The target was a shikimate kinase from an Actinomycetes bacterium: MSASSSLVLVGLMGAGKSSVAAELANKASLRHLDTDRMIEASTGASVADLFAAEGEEAFRSLEFVALKEALASKERVVISTGGGIVTHDDARLLLEEHAPVVFLDVSVPVALERIGENAHERPLLGEDPFFSLTVLDRHRRLFYERVADLTMNVDEKSVEEIADQILERVGSSS

The starting design was a 79-residue minibinder: MSLSDLSPEELVELVRNVPADGLPVLMKEFLREFTDDEADAVARLLKARASSEAAQLMIHVAENPEEMREVLEESEARQ

Folding the sequences together gives this model.
């Protein structure tokens, strides 16, 4: 696997995708592209408002466009994605063909702790974040595993430790 | 006067139109109202008639009702 390809992070909300991507980008002197921020910049609306106003199918299409744009970058970048990107069929195919894709594997209790007290404000979590996130985790897990070239358990690791381990694994030659 | 009173068409339309913030409530009501056999029938109906992520989450719940009731019990204990 060539170390010259852009890194893509996938995983459940609360896995730390944006924080780990920022740390990776800093350590590797790369730019960080976050697909939610790209969508917000291009539309002028928050991702929460877009999901609520436009619905799931429209939002996932915006995520797919953002992912394609990020992967089309002429420079090597670190890309953090939304937790639902893998549910879009074409996005999943694109990720399966890309390397490296890193799955940040978080348990539901840890994910909730990292999201914090505002979890109920997230579109798919509602008033019972533990129940909702567990259903999401169990539904999406096979998709994350299918797209990933590397799975990193993140439960008991700092952002810095996770980034270091990813760089060690991605930088290895066979 | 509950989810079990809906016709198949009404249930499909409910799932198709449920807003994201209403989906967790719908899943919980489903688990409380339907037996395992009824849940299996609903899973088959939704697989045939619906394709959204909301439908896919409902299908997962309907295919795994015993497991998901345990998750619901754990969630209620945490509240």
């Amino acid at each position: 696997m060539s170390a010259s390809s852009s890194l893509v992070l996938v995983g459940l909300m609360g896995a730390g995708k944006s924080s780990v991507a920022a740390e990776l980008a800093n350590k590797a002197s790369l730019r960080h592209l976050d697909t939610d921020r790209m969508i917000e910049a291009s539309t002028g609306a928050s991702v929460a408002d877009l999901f609520a106003a436009e619905g799931e199918e429209a939002f996932r299409s915006l995520e797919f466009v953002a992912l394609k744009e990020a992967l089309a970058s002429k420079e090597r970048v670190v890309i953090s994605t939304g937790g639902g990107i893998v549910t879009h069929d074409d996005a999943r195919l694109l990720l399966e063909e890309h390397a490296p894709v890193v799955f940040l594997d978080v348990s539901v209790p840890v994910a909730l702790e990292r999201i914090g007290e505002n979890a109920h404000e997230r579109p798919l979590l509602g008033e019972d974040p533990f129940f909702s996130l567990t259903v999401l985790d169990r539904h999406r897990r096979l998709f994350y595993e299918r797209v990933a070239d590397l799975t990193m358990n993140v439960d008991e690791k700092s952002v810095e430790e996770i980034a270091d381990q990813i760089l060690e694994r991605v930088g290895s030659s066979s | 006067m509950s989810l079990s009173d809906l016709s198949p068409e009404e249930l499909v339309e409910l799932v198709r139109n449920v807003p994201a913030d209403g989906l967790p409530v719908l899943m919980k009501e489903f688990l409380r109202e339907f037996t395992d056999d009824e849940a299996d029938a609903v899973a088959r109906l939704l697989k045939a008639r619906a394709s959204s992520e909301a439908a896919q989450l409902m299908i997962h719940v309907a295919e795994n009702p015993e497991e998901m009731r345990e998750v619901l019990e754990e969630s209620e204990a945490r509240q």

The site centred on a helical stretch of the target carrying F130, F131, T134, V135, L136, R138 and H139. Beside it lay a loop containing P123, L124 and D128, and a second helical region with F51, E56 and E57. The binder met this surface with helix 2 (M27, K28, L31), helix 4 (E53 to V61), helix 5 (E67 to R78) and its terminal Q79. All structures and binding outcomes here were computed, and none was measured. Each round made one replacement in the parent sequence, meaning the best design up to that point.

The first round tried R78→Y, which probably left the binder holding the target less tightly. R78, at the end of helix 5, had rested against the target's F130. The tyrosine kept that contact and also reached L112, so the contacts alone did not explain the loss. The arginine stayed.

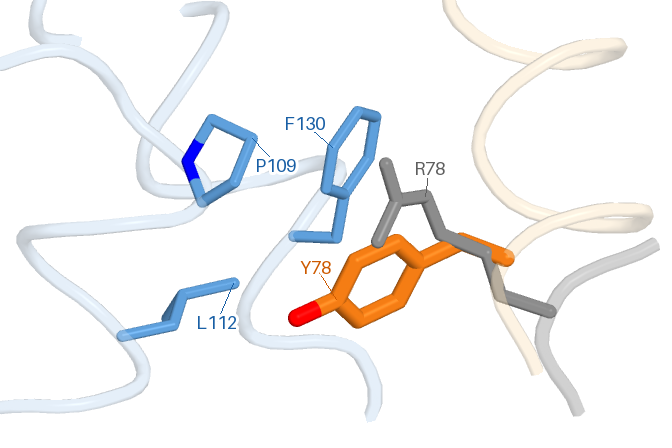
R78→Y near target P109, L112 and F130, with the old side chain gray, the new one orange and target residues blue, as in all close-ups. In every panel, a dashed line is a polar contact in that particular model; the discussion ignores those that don't recur across predictions.

Introducing S75→N, also in helix 5, was predicted to lower binding sharply. The serine had hydrogen-bonded to the target's D128 while lying against both F130 and F131. Asparagine kept the hydrogen bond but lost F131, and elsewhere the binder's Q79 let go of D128 while its E53 met L124. A larger polar group may have fitted poorly so close to the two rings, and the replacement was dropped.

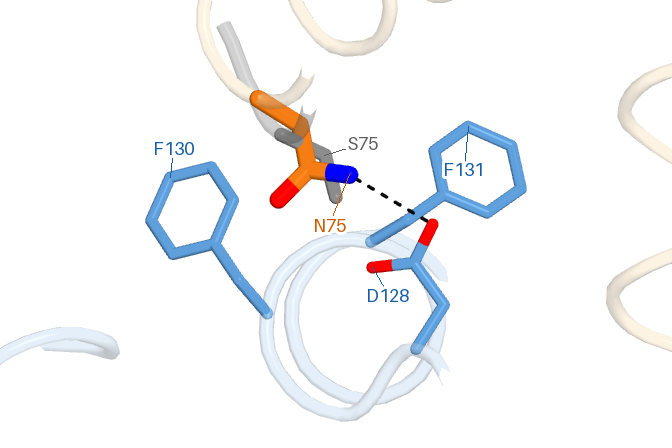
S75→N with target D128, F130 and F131.

With H60→D, in helix 4, the predicted affinity was compromised. The histidine ring had lain against the target's R138 and H139, whereas aspartate offered only a hydrogen bond to H139. The binder's N64 gained a hydrogen bond to R138, but E53 and Q79 each lost one. A short carboxylate was apparently a poor substitute for the ring's surface, even beside an arginine, and histidine remained.

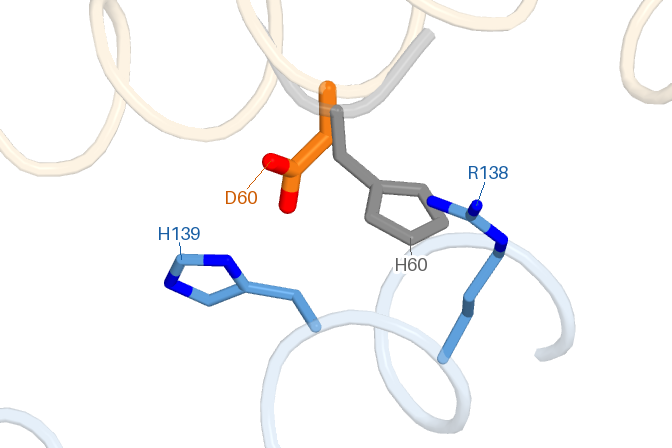
H60→D with target R138 and H139.

The A20→T variant did essentially nothing to modelled binding. This helix 2 alanine had only grazed the target's F51, P123 and L124, and threonine settled more firmly against the last two. The hydrogen bond from the binder's Q79 to D128 disappeared again, this time with no net cost. The parent sequence was unchanged.

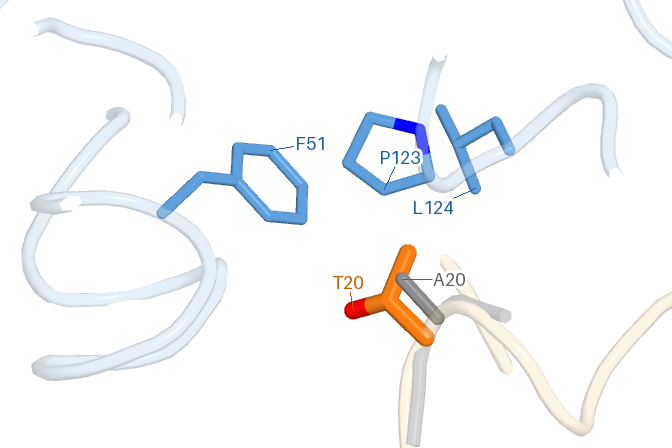
A20→T with target F51, P123 and L124.

Next came Q56→P in helix 4, which probably left the binder gripping about as tightly as before. The glutamine had leaned on the target's H139, which proline hardly reached, and the binder's E53 lost its salt bridges to R60 and R140. That suggested these contacts contributed little on balance. The proline was not carried forward.

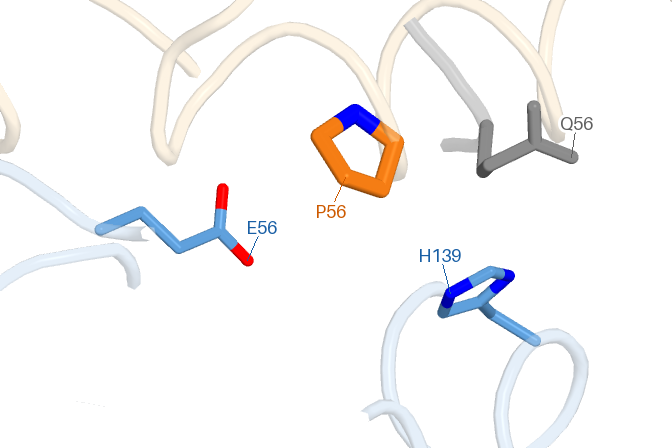
Binder Q56→P with target E56 and H139.

Introducing A54→E in the same helix was expected to leave binding intact. The alanine had made only marginal contact with the target's E56, and glutamate put a second negative charge close to it. Perhaps the flexible side chain could turn toward solvent and soften the repulsion. With nothing gained, alanine was retained.

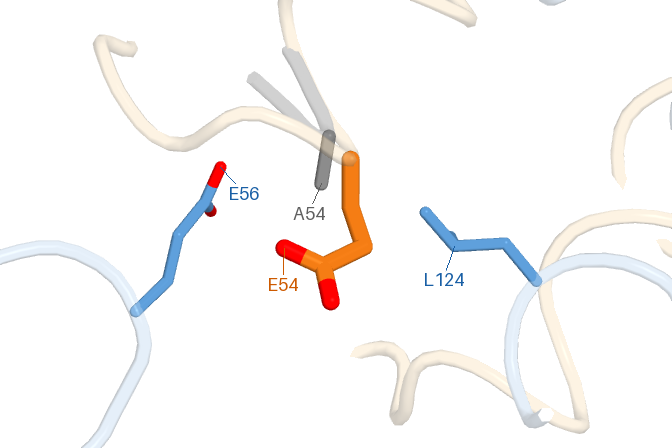
A54→E with target E56 and L124.

For H60→F, the predicted affinity improved. Phenylalanine lay against the same two target residues as histidine had, R138 and H139, while the binder's V61 lost its contact with V135. The gain therefore seemed to come from the quality of the packing: a larger, nonpolar ring can cover the flat faces of arginine and histidine without burying polar atoms of its own. This variant became the parent sequence.

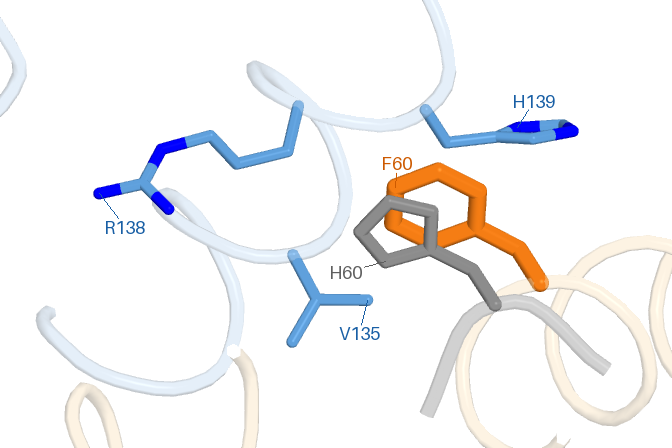
H60→F with target V135, R138 and H139.

What M27→K did to modelled binding was to reduce it drastically. In the starting design, this helix 2 methionine had packed against the target's F131 and V135. With lysine, the complex could no longer be placed reliably, so there were no new contacts to read. The likely cause was the cost of bringing a charge into a hydrophobic patch, and methionine stayed.

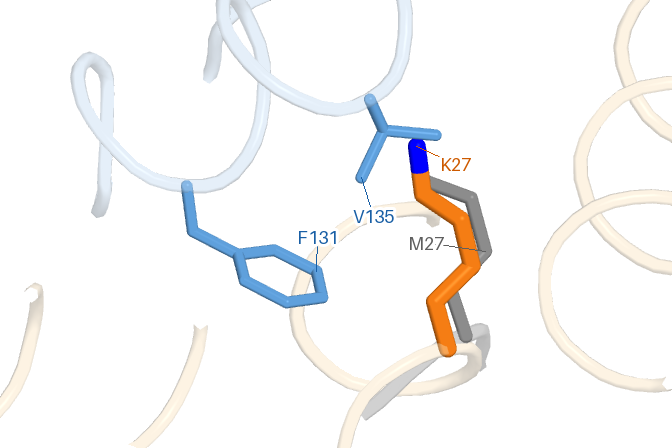
M27→K with target F131 and V135.

The replacement E53→P, in helix 4, probably made the binder hold the target more tightly. The glutamate had formed salt bridges with the target's R60 and R140 and a hydrogen bond with T87, but it also pressed against the like-charged E56. Proline gave up those polar contacts and nestled against E56 and E57, and the binder's L57 regained contact with V135.

A compact, neutral residue may simply have suited this acidic pair better, and proline is usually well tolerated near the start of a helix. Since the extra charge at position 54 had been harmless, relief of repulsion was at most a local explanation. P53 joined F60 in the parent sequence.

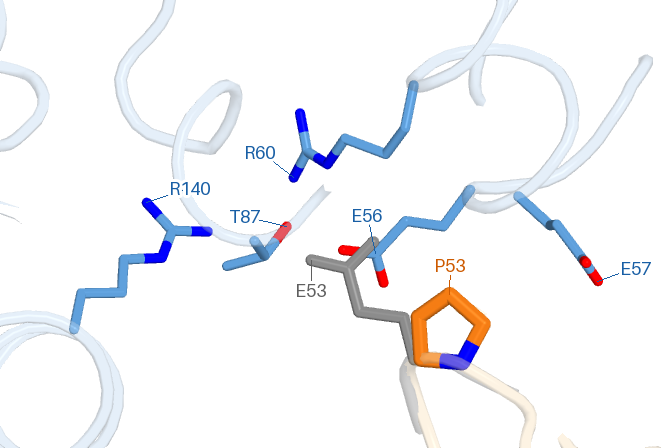
E53→P with target E56, E57, R60, T87 and R140.

Introducing S75→A was predicted to leave binding much as it was. Alanine could not hydrogen-bond to the target's D128, but it stayed against both F130 and F131. Asparagine had done the reverse and fared badly, so small size and a close fit to the rings seemed to matter more than the hydrogen bond. Serine was kept.

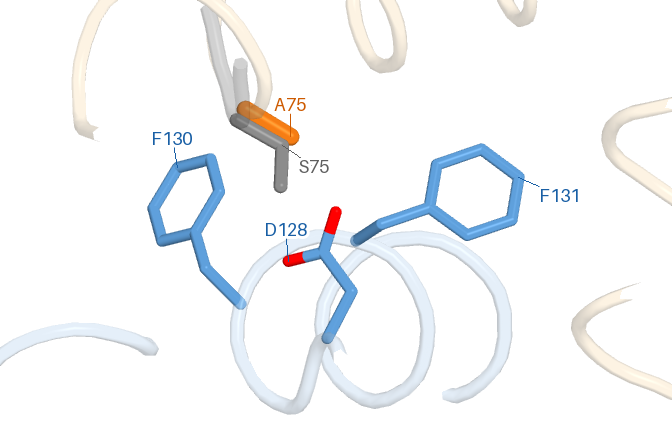
S75→A with target D128, F130 and F131.

With M68→K, in helix 5, the predicted affinity was severely compromised. The methionine had spanned the target's V135 and R138, and the lysine variant gave no dependable model of the complex. Lysine would presumably have put a positive charge against both a hydrophobic side chain and an arginine. It was discarded.

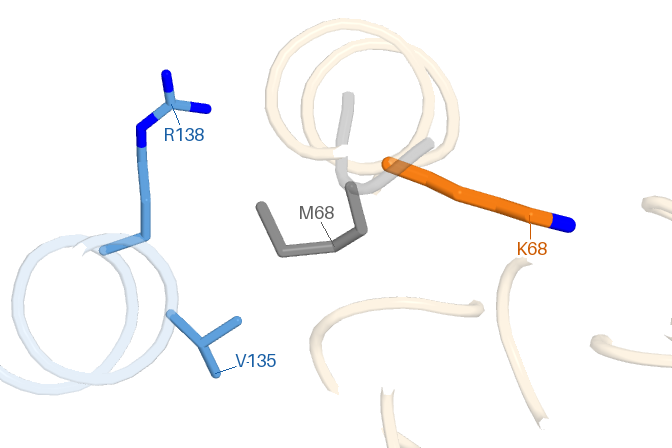
M68→K with target V135 and R138.

The F60→N variant greatly reduced modelled binding. Where phenylalanine had covered the target's R138 and H139, asparagine touched only H139. The binder's E67 moved against R138, but its L57 lost V135. Both short polar residues tried here had given up the packing against R138, which pointed to the value of a ring, and F60 remained.

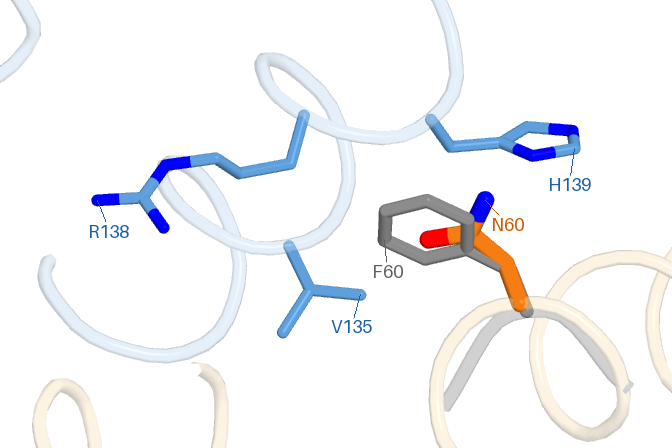
F60→N with target V135, R138 and H139.

At the C-terminus, Q79→K probably left binding just as tight. A hydrogen bond to the target's D128 became a salt bridge. An exposed ion pair on a mobile chain end often gains little over solvation by water, which may be why it made no difference. The parent sequence kept its glutamine.

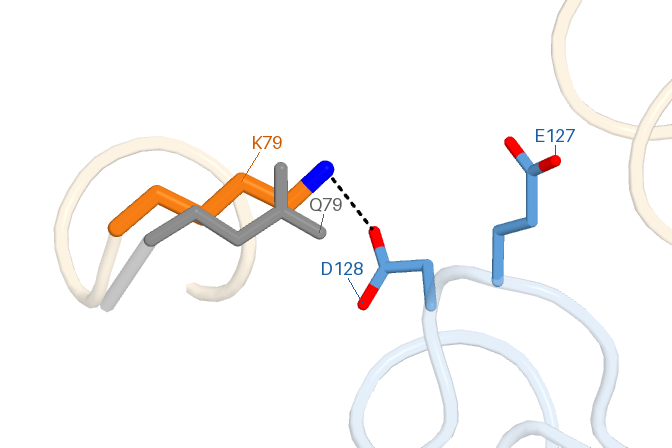
Q79→K with target E127 and D128.

Introducing L31→D in helix 2 was expected to lower binding steeply. The leucine had been one of several side chains gathered around the target's F131, and with aspartate no trustworthy binding mode emerged. A short, charged residue probably left that ring poorly covered and may also have unsettled the helix. Leucine stayed.

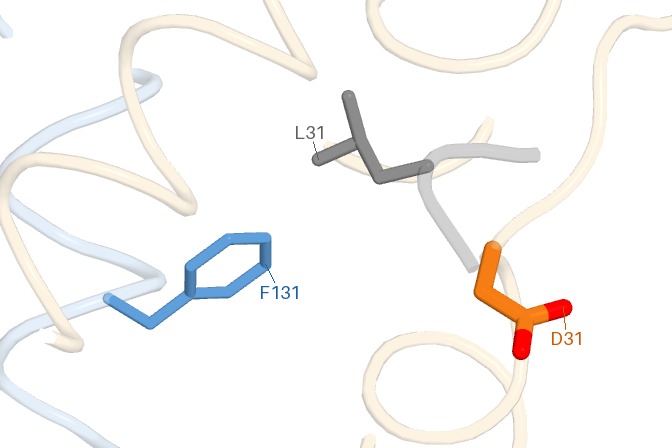
L31→D with target F131.

For M27→R, the predicted affinity was again compromised. In the current parent sequence the methionine rested against the target's F131, whereas arginine merely brushed F131 and L124. The loss was milder than lysine's had been in an earlier parent, but both results suggested a need for a hydrophobic side chain here. M27 was retained.

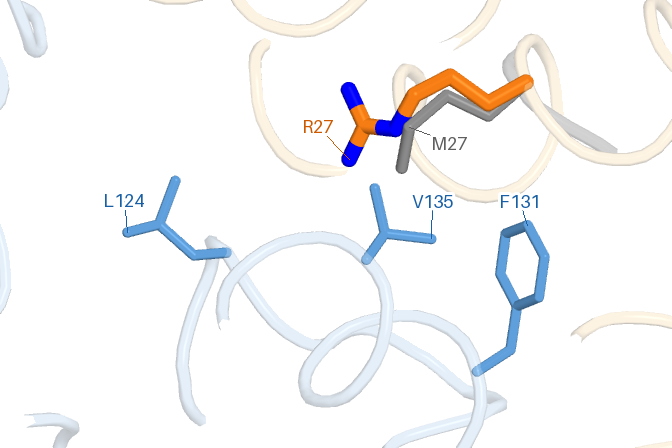
M27→R with target L124, F131 and V135.

The Q79→R variant did next to nothing to modelled binding. Arginine replaced the glutamine's hydrogen bond with a salt bridge to the target's D128 and also lay against that residue. As with lysine, the added charge brought no evident benefit, and it was not adopted.

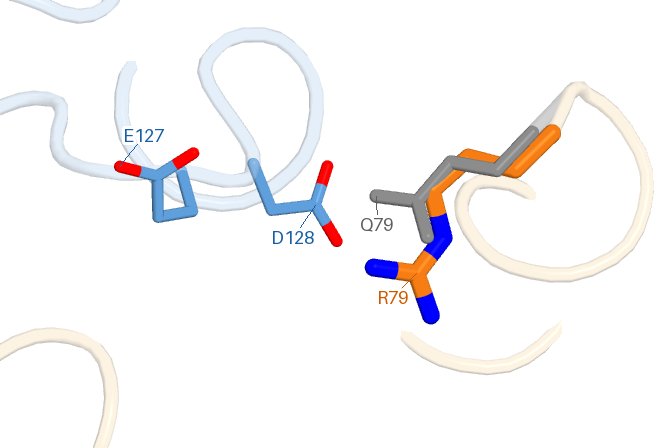
Q79→R with target E127 and D128.

The best design overall carried H60→F and E53→P. It was predicted to bind far better than the starting design, and its interface was modelled with confidence.

Its sequence was: MSLSDLSPEELVELVRNVPADGLPVLMKEFLREFTDDEADAVARLLKARASSPAAQLMIFVAENPEEMREVLEESEARQ

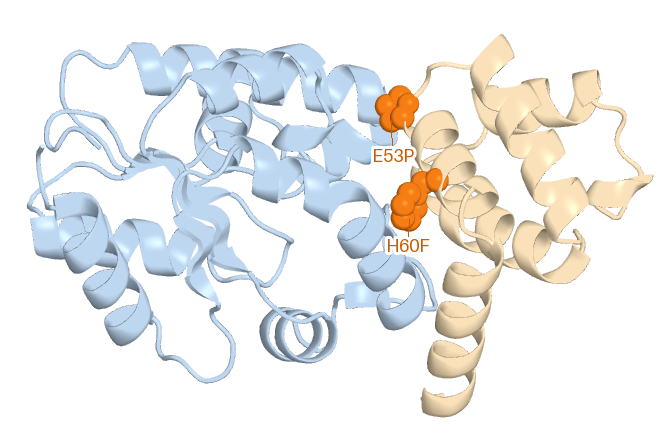
The final complex, with the target pale blue, the binder pale orange and the side chains that differ from the start as orange spheres.

The predictions favored a binder that covered the target's F131 and V135 with hydrophobic side chains. The binder's M27, L31 and M68 appeared to carry this core, and every charged replacement tried at those positions weakened predicted binding. L57, V71 and L72 completed the patch, and K28 and E67 formed salt bridges with the target's D128 and R138, though none of these was varied.

Around that core, the models preferred an aromatic ring at binder position 60, phenylalanine above histidine, to lie against R138 and H139, and they disfavored short polar residues there. Position 53 did better with proline than glutamate beside the target's E56 and E57. Position 75 suited a small residue, serine or alanine, against F130 and F131, while asparagine there and tyrosine at 78 were best avoided. Positions 20, 54, 56 and 79 tolerated the replacements tried without benefiting from them, and new salt bridges at the chain end added no predicted affinity.